# Mutating a minibinder against CnrH

CnrH is a bacterial RNA polymerase sigma factor. The site considered here is mostly helical and mixes aromatic, aliphatic and charged side chains.

Target sequence: MKIDIYSDNDSLIASLKKGDEKAYAYLMDTHYQKLCIYANSLIRNLFAAEDIVQNVFVRLWEQRIKLKSDQSLKSFLYKSVYNEFIDQYRKNQSLSTLEKSYFDALNAVVLDDDTETFERVMSVINREIQNLPPKCKEVFILSKKEGLTNAEIADYLKVTVKAVEAQITKAFSLLSASLEEKGRTILFLLFGHGKL

Starting binder, 87 residues: MIRELARYLQEIVRNLSIEEAFEEMIEVLEEEFKKEVREIRRAGLSRRETKRAIEELKKDFNVIYLLFLYLLRRRRRRFRRLRRRRR

In silico complex, binder last:
Amino acid sequence: MKIDIYSDNDSLIASLKKGDEKAYAYLMDTHYQKLCIYANSLIRNLFAAEDIVQNVFVRLWEQRIKLKSDQSLKSFLYKSVYNEFIDQYRKNQSLSTLEKSYFDALNAVVLDDDTETFERVMSVINREIQNLPPKCKEVFILSKKEGLTNAEIADYLKVTVKAVEAQITKAFSLLSASLEEKGRTILFLLFGHGKL
Amino acid sequence: MIRELARYLQEIVRNLSIEEAFEEMIEVLEEEFKKEVREIRRAGLSRRETKRAIEELKKDFNVIYLLFLYLLRRRRRRFRRLRRRRR
């Protein structure tokens, strides 16, 4: 059996500390898109989410010598995204007690079991998205993975905004019914940007 | 230095088309790399120290390039979808 040296957390940290840019490329190939999805669930602006993730990766490279061998890089990256979001949020407005509690709860779910549970559940959610009826799947992906507004989706598909809203609601209902409690929690945290 | 370079590139890519952003990124990275190499060579370091410093600089620039390549690829996909609805 051949083992990829970068897939082992401690080996990857050691490689990063030596300035191995291939280790950095592996880290990005593995986590960049997932981190953008997480960042977008927090800041709800796709371009701002990309900036957050980029700032995290720049800082990780800059401070690579300080990485600890007793920590998961995956968990460190998710923690770093959360901290960057909180720092930017505080610069723009005061954080209410309710907002703090919400973001803390979201962060706690994501960091559970060194993010292994979170990413395993994400794999289940992605599989169930692929099982959605075609119209539901298309609208859900455009809305939640591609970040288009309901108006943009309606114009793209040549349907009404109300029809788009109905398909998103149907997709959430079907996904909720097909997922266990942990999966429903993570579905809501990542993609349930509904008010109230 | 690399944080400031990344911040500058973020501002550039925000204001340009995807193709223009990629071309401008390459030009900026090449010009800044050459500038930094000149500064390293003026520092009065030994030949070994100079070579080491340039190799570390290359790693920093390669990392910034990779990071922005990921950004531009994501934005290209979104741009293509929005173009279909543009009237």
């Amino acid at each position: 059996m051949k083992i990829d040296i970068y897939s082992d957390n401690d080996s990857l940290i050691a490689s990063l500390k030596k300035g191995d840019e291939k280790a950095y490329a592996y880290l990005m190939d593995t986590h960049y898109q997932k981190l953008c999805i997480y960042a977008n669930s927090l800041i709800r602006n796709l371009f701002a989410a990309e900036d957050i993730v980029q700032n995290v990766f720049v800082r990780l490279w800059e401070q690579r010598i300080k990485l600890k061998s007793d920590q998961s890089l995956k968990s460190f990256l998710y923690k770093s995204v959360y901290n960057e979001f909180i720092d930017q949020y505080r610069k723009n407005q005061s954080l209410s007690t309710l907002e703090k509690s919400y973001f803390d709860a979201l962060n706690a779910v994501v960091l559970d079991d060194d993010t292994e549970t979170f990413e395993r559940v994400m794999s289940v959610i992605n599989r169930e998205i692929q099982n959605l009826p075609p119209k539901c799947k298309e609208v859900f992906i455009l809305s939640k993975k591609e970040g288009l507004t309901n108006a943009e989706i309606a114009d793209y598909l040549k349907v009404t905004v109300k029809a788009v809203e109905a398909q998103i609601t149907k997709a959430f209902s079907l996904l909720s019914a097909s997922l266990e409690e942990k999966g429903r929690t993570i579905l809501f945290l990542l993609f349930g940007h509904g008010k109230l | 230095m690399i944080r400031e370079l990344a911040r500058y590139l973020q501002e550039i890519v925000r204001n340009l088309s995807i193709e223009e952003a990629f071309e401008e990124m390459i030009e900026v990275l090449e010009e800044e790399f050459k500038k930094e190499v000149r500064e390293i060579r003026r520092a009065g370091l030994s030949r070994r120290e100079t070579k080491r410093a340039i190799e570390e600089l290359k790693k920093d620039f390669n990392v910034i390039y990779l990071l922005f390549l990921y950004l531009l690829r994501r934005r290209r996909r979104r741009f293509r979808r929005l173009r279909r609805r543009r009237r």

All structures and outcomes here are computed predictions, and experiments might disagree. Each candidate is made from the current lead and compared with it. Residues are the binder's unless marked as the target's.

## Helix 3 and its neighbours

Candidate 1 has tryptophan in place of Leu67, lysine in place of Arg75 and alanine in place of Arg77. Is this expected to strengthen binding?

Result: No, it probably weakens it. The tryptophan keeps leucine's partners and adds target Tyr32, but Lys75 loses arginine's contact with target Phe47 and salt bridge to target Glu50. Leu71 also disengages, perhaps displaced by the bulky ring.

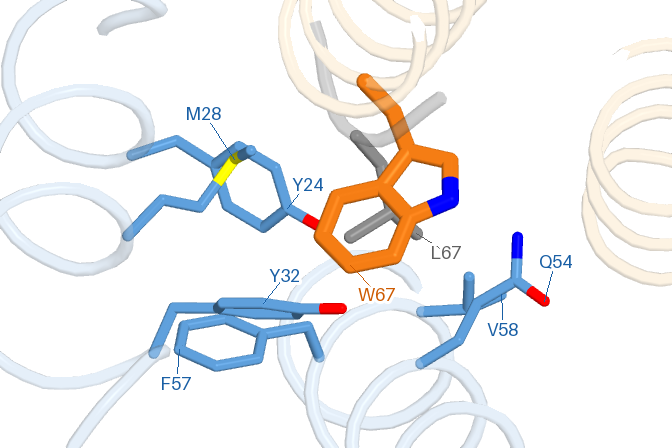
Tryptophan (orange) in place of Leu67 (gray), with target residues including Met28, Tyr32, Gln54 and Phe57 in blue. Here and below, any dashes link polar atoms that lie close in one sampled model; a bond that most other predictions lack is treated as absent in the text.

Candidate 2 has glutamate in place of Lys59, valine in place of Leu66 and methionine in place of Arg74. Is predicted binding diminished?

Result: Yes, greatly, and no reliable complex emerges. The original residues touch target Gly19, Glu21, Ala25 and Cys36. One possible cost is that methionine cannot reproduce Arg74's salt bridge to target Glu50.

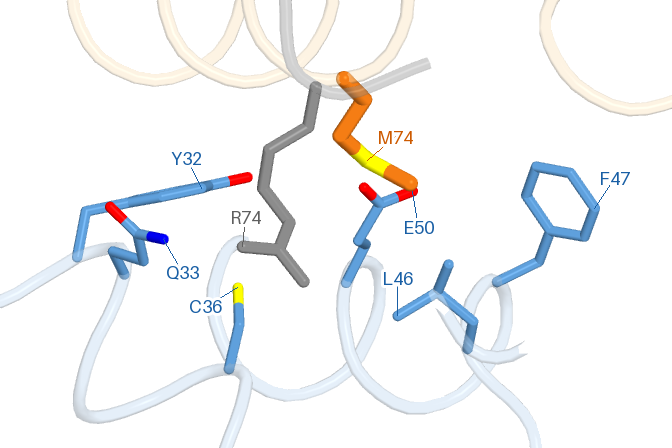
Methionine in place of Arg74, overlaid on the lead's pose near target Cys36 and Glu50.

Candidate 3 has valine in place of Ile2, glutamate in place of Lys59 and arginine in place of Asn62. Should someone ordering it expect better or worse binding?

Result: Far worse, with its placement uncertain. In the lead, Ile2 touches target Val58, and Asn62 hydrogen-bonds to target Glu21. Both candidates with Glu59 put an acid beside that glutamate, so repulsion may contribute.

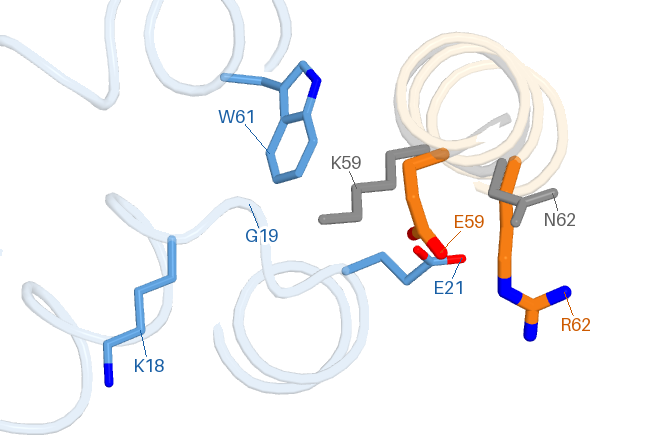
Glutamate in place of Lys59 and arginine in place of Asn62, overlaid on the lead's pose near target Gly19 and Glu21.

Candidate 4 has glutamate in place of Asn62, phenylalanine in place of Val63 and phenylalanine in place of Tyr70. Does stronger predicted binding follow?

Result: Yes, and it becomes the current lead. The binder shifts, and Phe63 reaches target Val58 as well as valine's partners, target Tyr24 and Trp61. Fuller hydrophobic packing may outweigh the hydrogen bonds lost from position 70 to target Asp29 and from position 62 to target Glu21, which now faces a like charge. No mutation is tested alone.

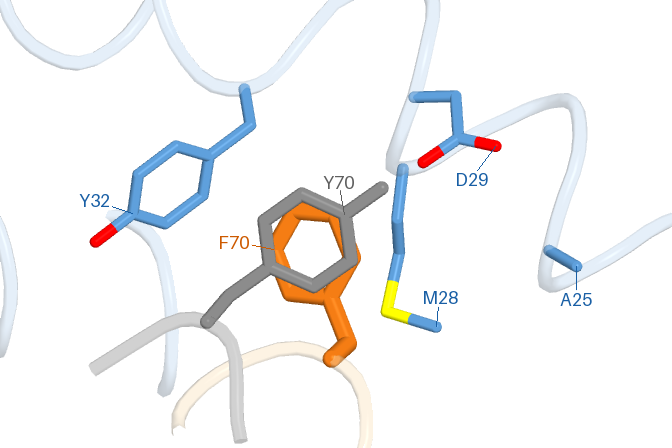
Phenylalanine in place of Tyr70, beside target Met28, Asp29 and Tyr32.

## Helix 1 and the central contacts

Candidate 5 has leucine in place of Arg3, valine in place of Arg14 and tyrosine in place of Arg83. True or false: its predicted binding roughly equals the lead's?

Result: False; it is far worse, without a dependable binding mode. Hydrophobic replacements cannot keep the salt bridges from Arg3 to target Glu62 or from Arg14 to target Glu50 and Asp51.

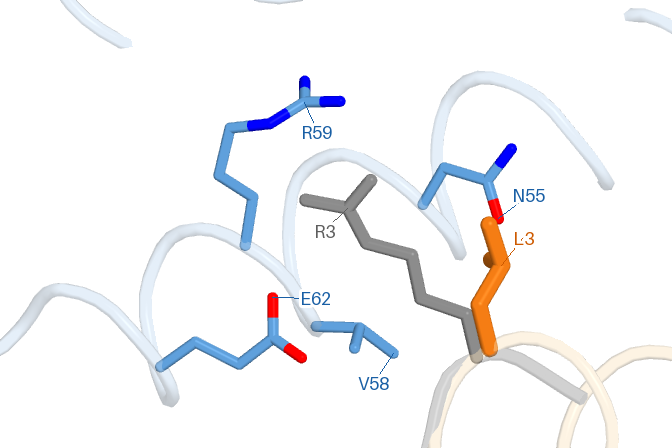
Leucine in place of Arg3, overlaid on the lead's pose near target Arg59 and Glu62.

Candidate 6 has lysine in place of Ile2, leucine in place of Phe63 and histidine in place of Arg73. What happens to modelled binding?

Result: It becomes much weaker, and the pose is unresolved. Plausible costs include a charge beside target Val58, less surface against target Tyr24 and Trp61, and losing Arg73's salt bridge to target Asp29.

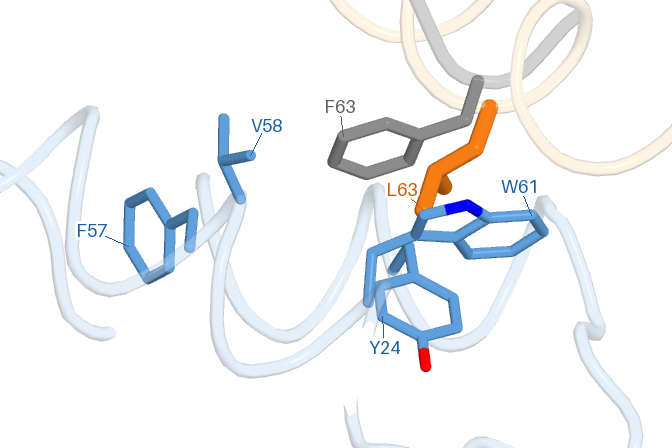
Leucine in place of Phe63, overlaid on the lead's pose near target Tyr24, Val58 and Trp61.

Candidate 7 has lysine in place of Glu27, aspartate in place of Glu62 and tyrosine in place of Phe70. Is it predicted to bind more tightly?

Result: No, the change is probably neutral, so the lead stays. In a shifted pose, Tyr70 keeps the ring's contacts and hydrogen-bonds to target Asp29 and the backbone of target Ala25. These bonds may merely replace bonds to water. Asp62 still faces target Glu21, and position 27 makes no lasting contact.

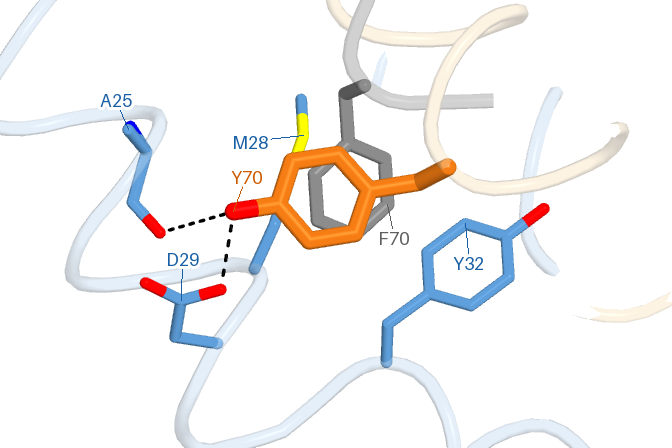
Tyrosine in place of Phe70, beside target Ala25, Met28, Asp29 and Tyr32.

Candidate 8 has arginine in place of Gln10, lysine in place of Arg74 and alanine in place of Arg77. Is computed binding diminished?

Result: No, it is about level, and the lead stands. Where glutamine only grazes the surface, Arg10 pairs with target Asp51 and hydrogen-bonds to target Gln54 and Asn55. Position 74 loses its contact with target Tyr32, possibly offsetting this.

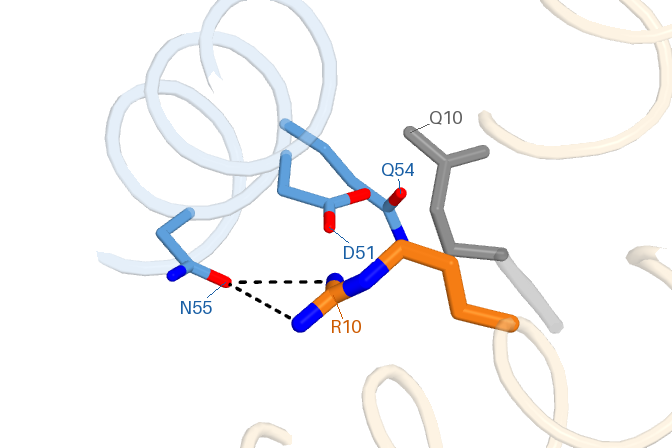
Arginine in place of Gln10 near target Asp51, Gln54 and Asn55, with the lead overlaid on the new pose.

Candidate 9 has arginine in place of Gln10, arginine in place of Lys59 and glutamate in place of Phe79. Would you expect it to bind better or worse?

Result: Neither; it is about the same and is not kept. Arg10 repeats its new bonds, and Arg59 reaches the backbone of target Lys18. However, Arg59 also nears the positive target Arg64, and position 79 leaves target Leu148, so the effects may cancel.

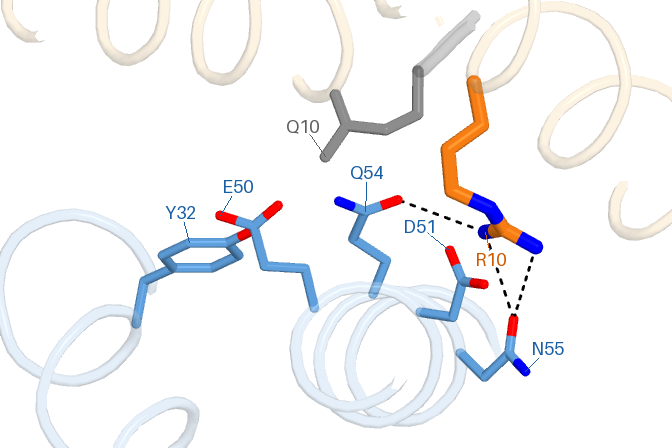
Arginine in place of Gln10, beside target Asp51, Gln54 and Asn55.

Candidate 10 has glutamine in place of Ala6, leucine in place of Arg14 and tyrosine in place of Arg83. Does this bring stronger predicted binding?

Result: No, it weakens sharply. Gln6 touches target Gln54 and adds target Val58, while Leu14 stays against target Phe47. The lost salt bridges to target Glu50 and Asp51 seem the likelier cost.

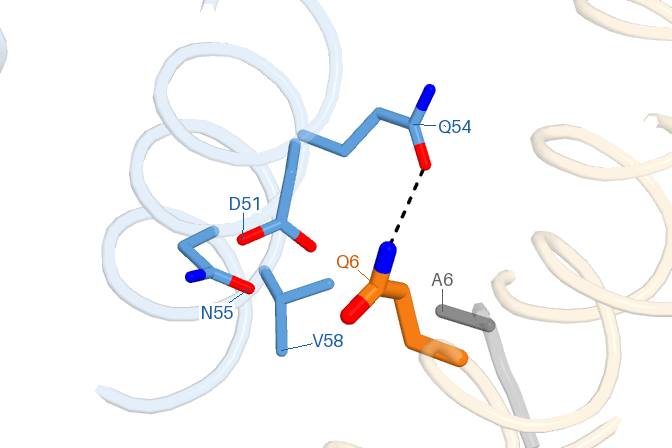
Glutamine in place of Ala6, beside target Gln54 and Val58.

## Around the binder's aromatic residues

Candidate 11 has glutamate in place of Asp60 and isoleucine in place of both Phe63 and Phe70. True or false: it is expected to bind about as well as the lead?

Result: False; it is predicted to bind far worse and has no trustworthy pose. Branched isoleucines may fit poorly where flat rings meet target Trp61 and Tyr32. Lengthening Asp60 could also disturb its hydrogen bond to that tryptophan.

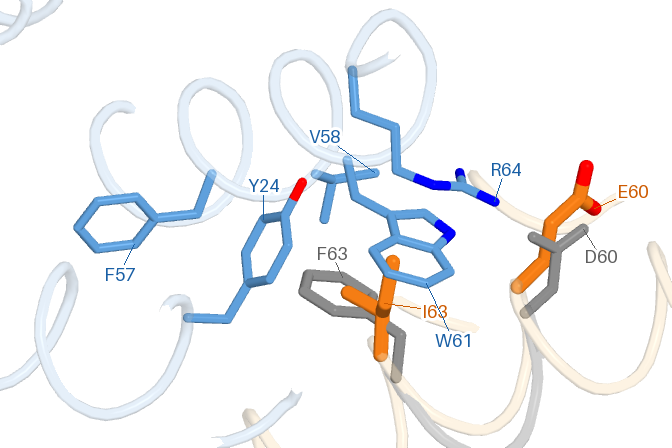
Isoleucine in place of Phe63 and glutamate in place of Asp60, overlaid on the lead's pose near target Tyr24, Trp61 and Arg64.

Candidate 12 has valine in place of Arg14, tyrosine in place of Phe63 and tryptophan in place of Phe79. What is the expected consequence?

Result: Predicted binding is much weaker, and the geometry is uncertain. Arg14's charge is removed again, while Tyr63 could bury a hydroxyl among target Tyr24, Val58 and Trp61. Neither effect can be separated from the larger ring beside target Leu148.

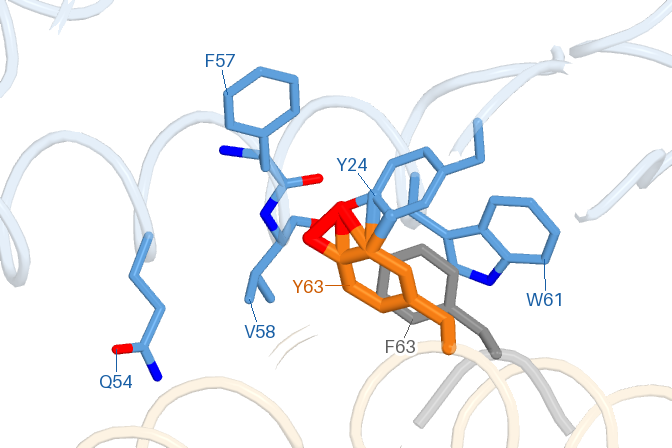
Tyrosine in place of Phe63, with target Tyr24, Phe57, Val58 and Trp61.

Candidate 13 has threonine in place of Glu56, leucine in place of Phe70 and isoleucine in place of Arg83. Are these mutations expected to help binding?

Result: No, they probably weaken it greatly, and no convincing complex forms. Threonine cannot keep the salt bridge to target Arg64, and leucine may cover target Met28 and Tyr32 less well than a ring.

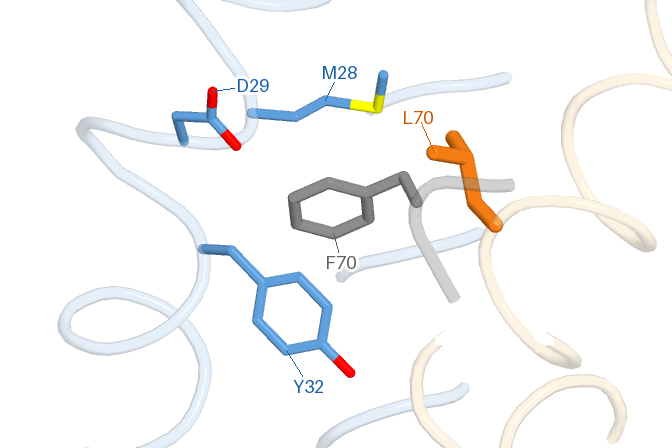
Leucine in place of Phe70, overlaid on the lead's pose near target Met28, Asp29 and Tyr32.

## Along the target helix from Phe47 to Trp61

Candidate 14 has tryptophan in place of both Arg7 and Arg14, and arginine in place of Phe79. Does modelled binding suffer?

Result: Yes, severely. Trp7 only brushes target Asp51, and position 79 loses target Leu148. Trp14 still meets target Phe47, but its bulk apparently cannot make up for arginine's salt bridges.

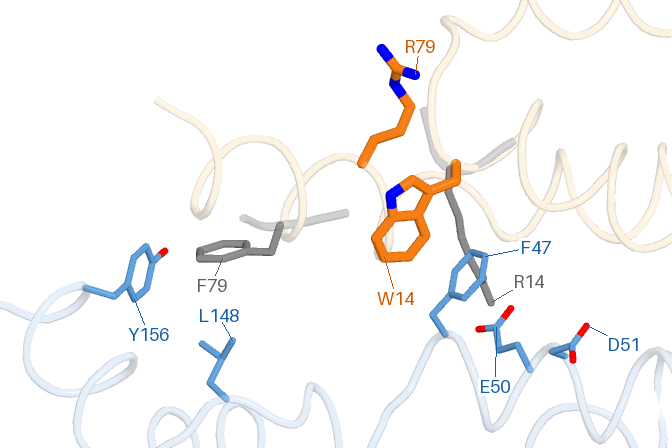
Tryptophan in place of Arg14 and arginine in place of Phe79, with target Phe47, Glu50, Asp51 and Leu148.

Candidate 15 has serine in place of Asp60, histidine in place of Arg73 and isoleucine in place of Arg76. If ordered, is it expected to bind better or worse?

Result: Far worse. Ser60 preserves the hydrogen bond to target Trp61. That points toward the lost salt bridges, from Arg73 to target Asp29 and from Arg76 to target Glu50 and Glu146.

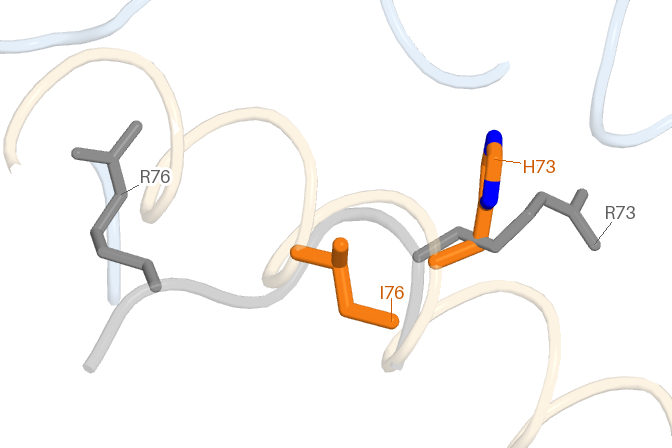
Isoleucine in place of Arg76 and histidine in place of Arg73, with the lead overlaid on the new pose and no target residue near enough to draw.

Candidate 16 has isoleucine in place of Leu66, glutamine in place of Leu67 and lysine in place of Arg83. Does computed binding strengthen?

Result: No, it falls steeply. Ile66 loses target Met28, and Gln67 only skims target Gln54, against which leucine rests. This largely hydrophobic stretch may prefer leucine's shape and nonpolar tip.

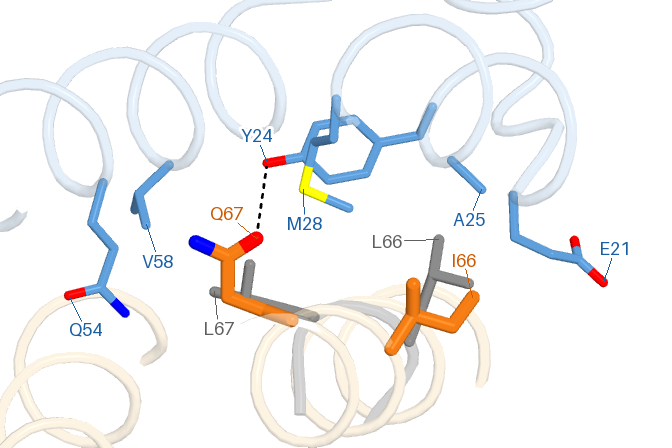
Isoleucine in place of Leu66 and glutamine in place of Leu67, near target Glu21, Tyr24, Met28 and Gln54.

Candidate 17 has serine in place of Asp60, lysine in place of Leu71 and glutamate in place of Phe79. True or false: predicted binding stays about equal?

Result: False; it improves, making this the current lead. The binder shifts, and Lys71 pairs with target Asp51 and hydrogen-bonds to target Gln54, which leucine scarcely reaches. Ser60 rests on target Trp61 without aspartate's hydrogen bond, and position 79 leaves target Leu148. The lysine is a plausible source of the gain, though it is never isolated.

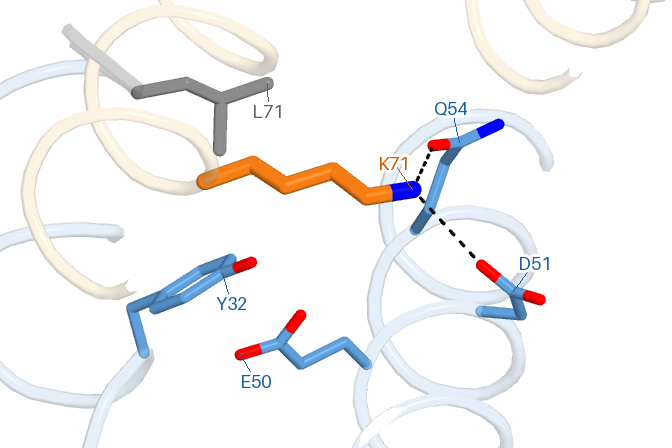
Lysine in place of Leu71, beside target Tyr32, Glu50, Asp51 and Gln54.

## The whole interface

Candidate 17 is the best overall and is predicted to bind far better than the start. It carries Glu62, Phe63 and Phe70 from candidate 4, plus Ser60, Lys71 and Glu79.

Final sequence: MIRELARYLQEIVRNLSIEEAFEEMIEVLEEEFKKEVREIRRAGLSRRETKRAIEELKKSFEFIYLLFLFKLRRRRRRERRLRRRRR

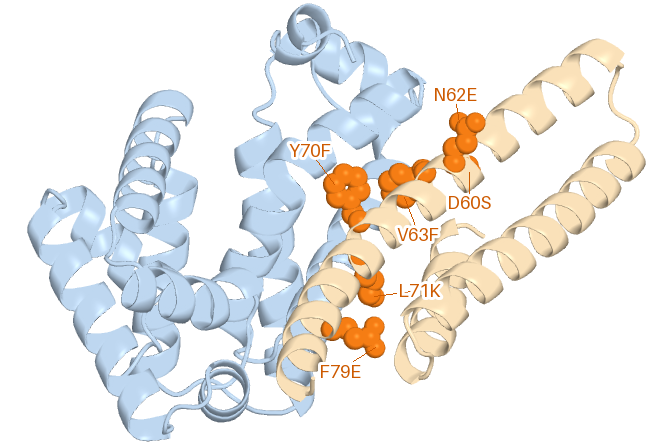
The final complex, with the target pale blue, the binder pale orange and side chains that differ from the start as orange spheres.

Because the mutations come in groups, preferences at single positions are inferences. The predictions favor a hydrophobic centre on helix 3: phenylalanine at 63 against target Tyr24, Phe57, Val58 and Trp61, leucines at 66 and 67 around target Met28, and phenylalanine or tyrosine at 70 beside target Tyr32.

Around that centre they favor complementary charges. Arg14 and Lys71 pair with target Asp51, Arg74 with target Glu50, Arg3 with target Glu62, and Glu56 with target Arg64. They argue against aliphatic replacements for the two central rings, hydrophobic residues at 14, an acid at 59, and removing positive charges that face the target's acids.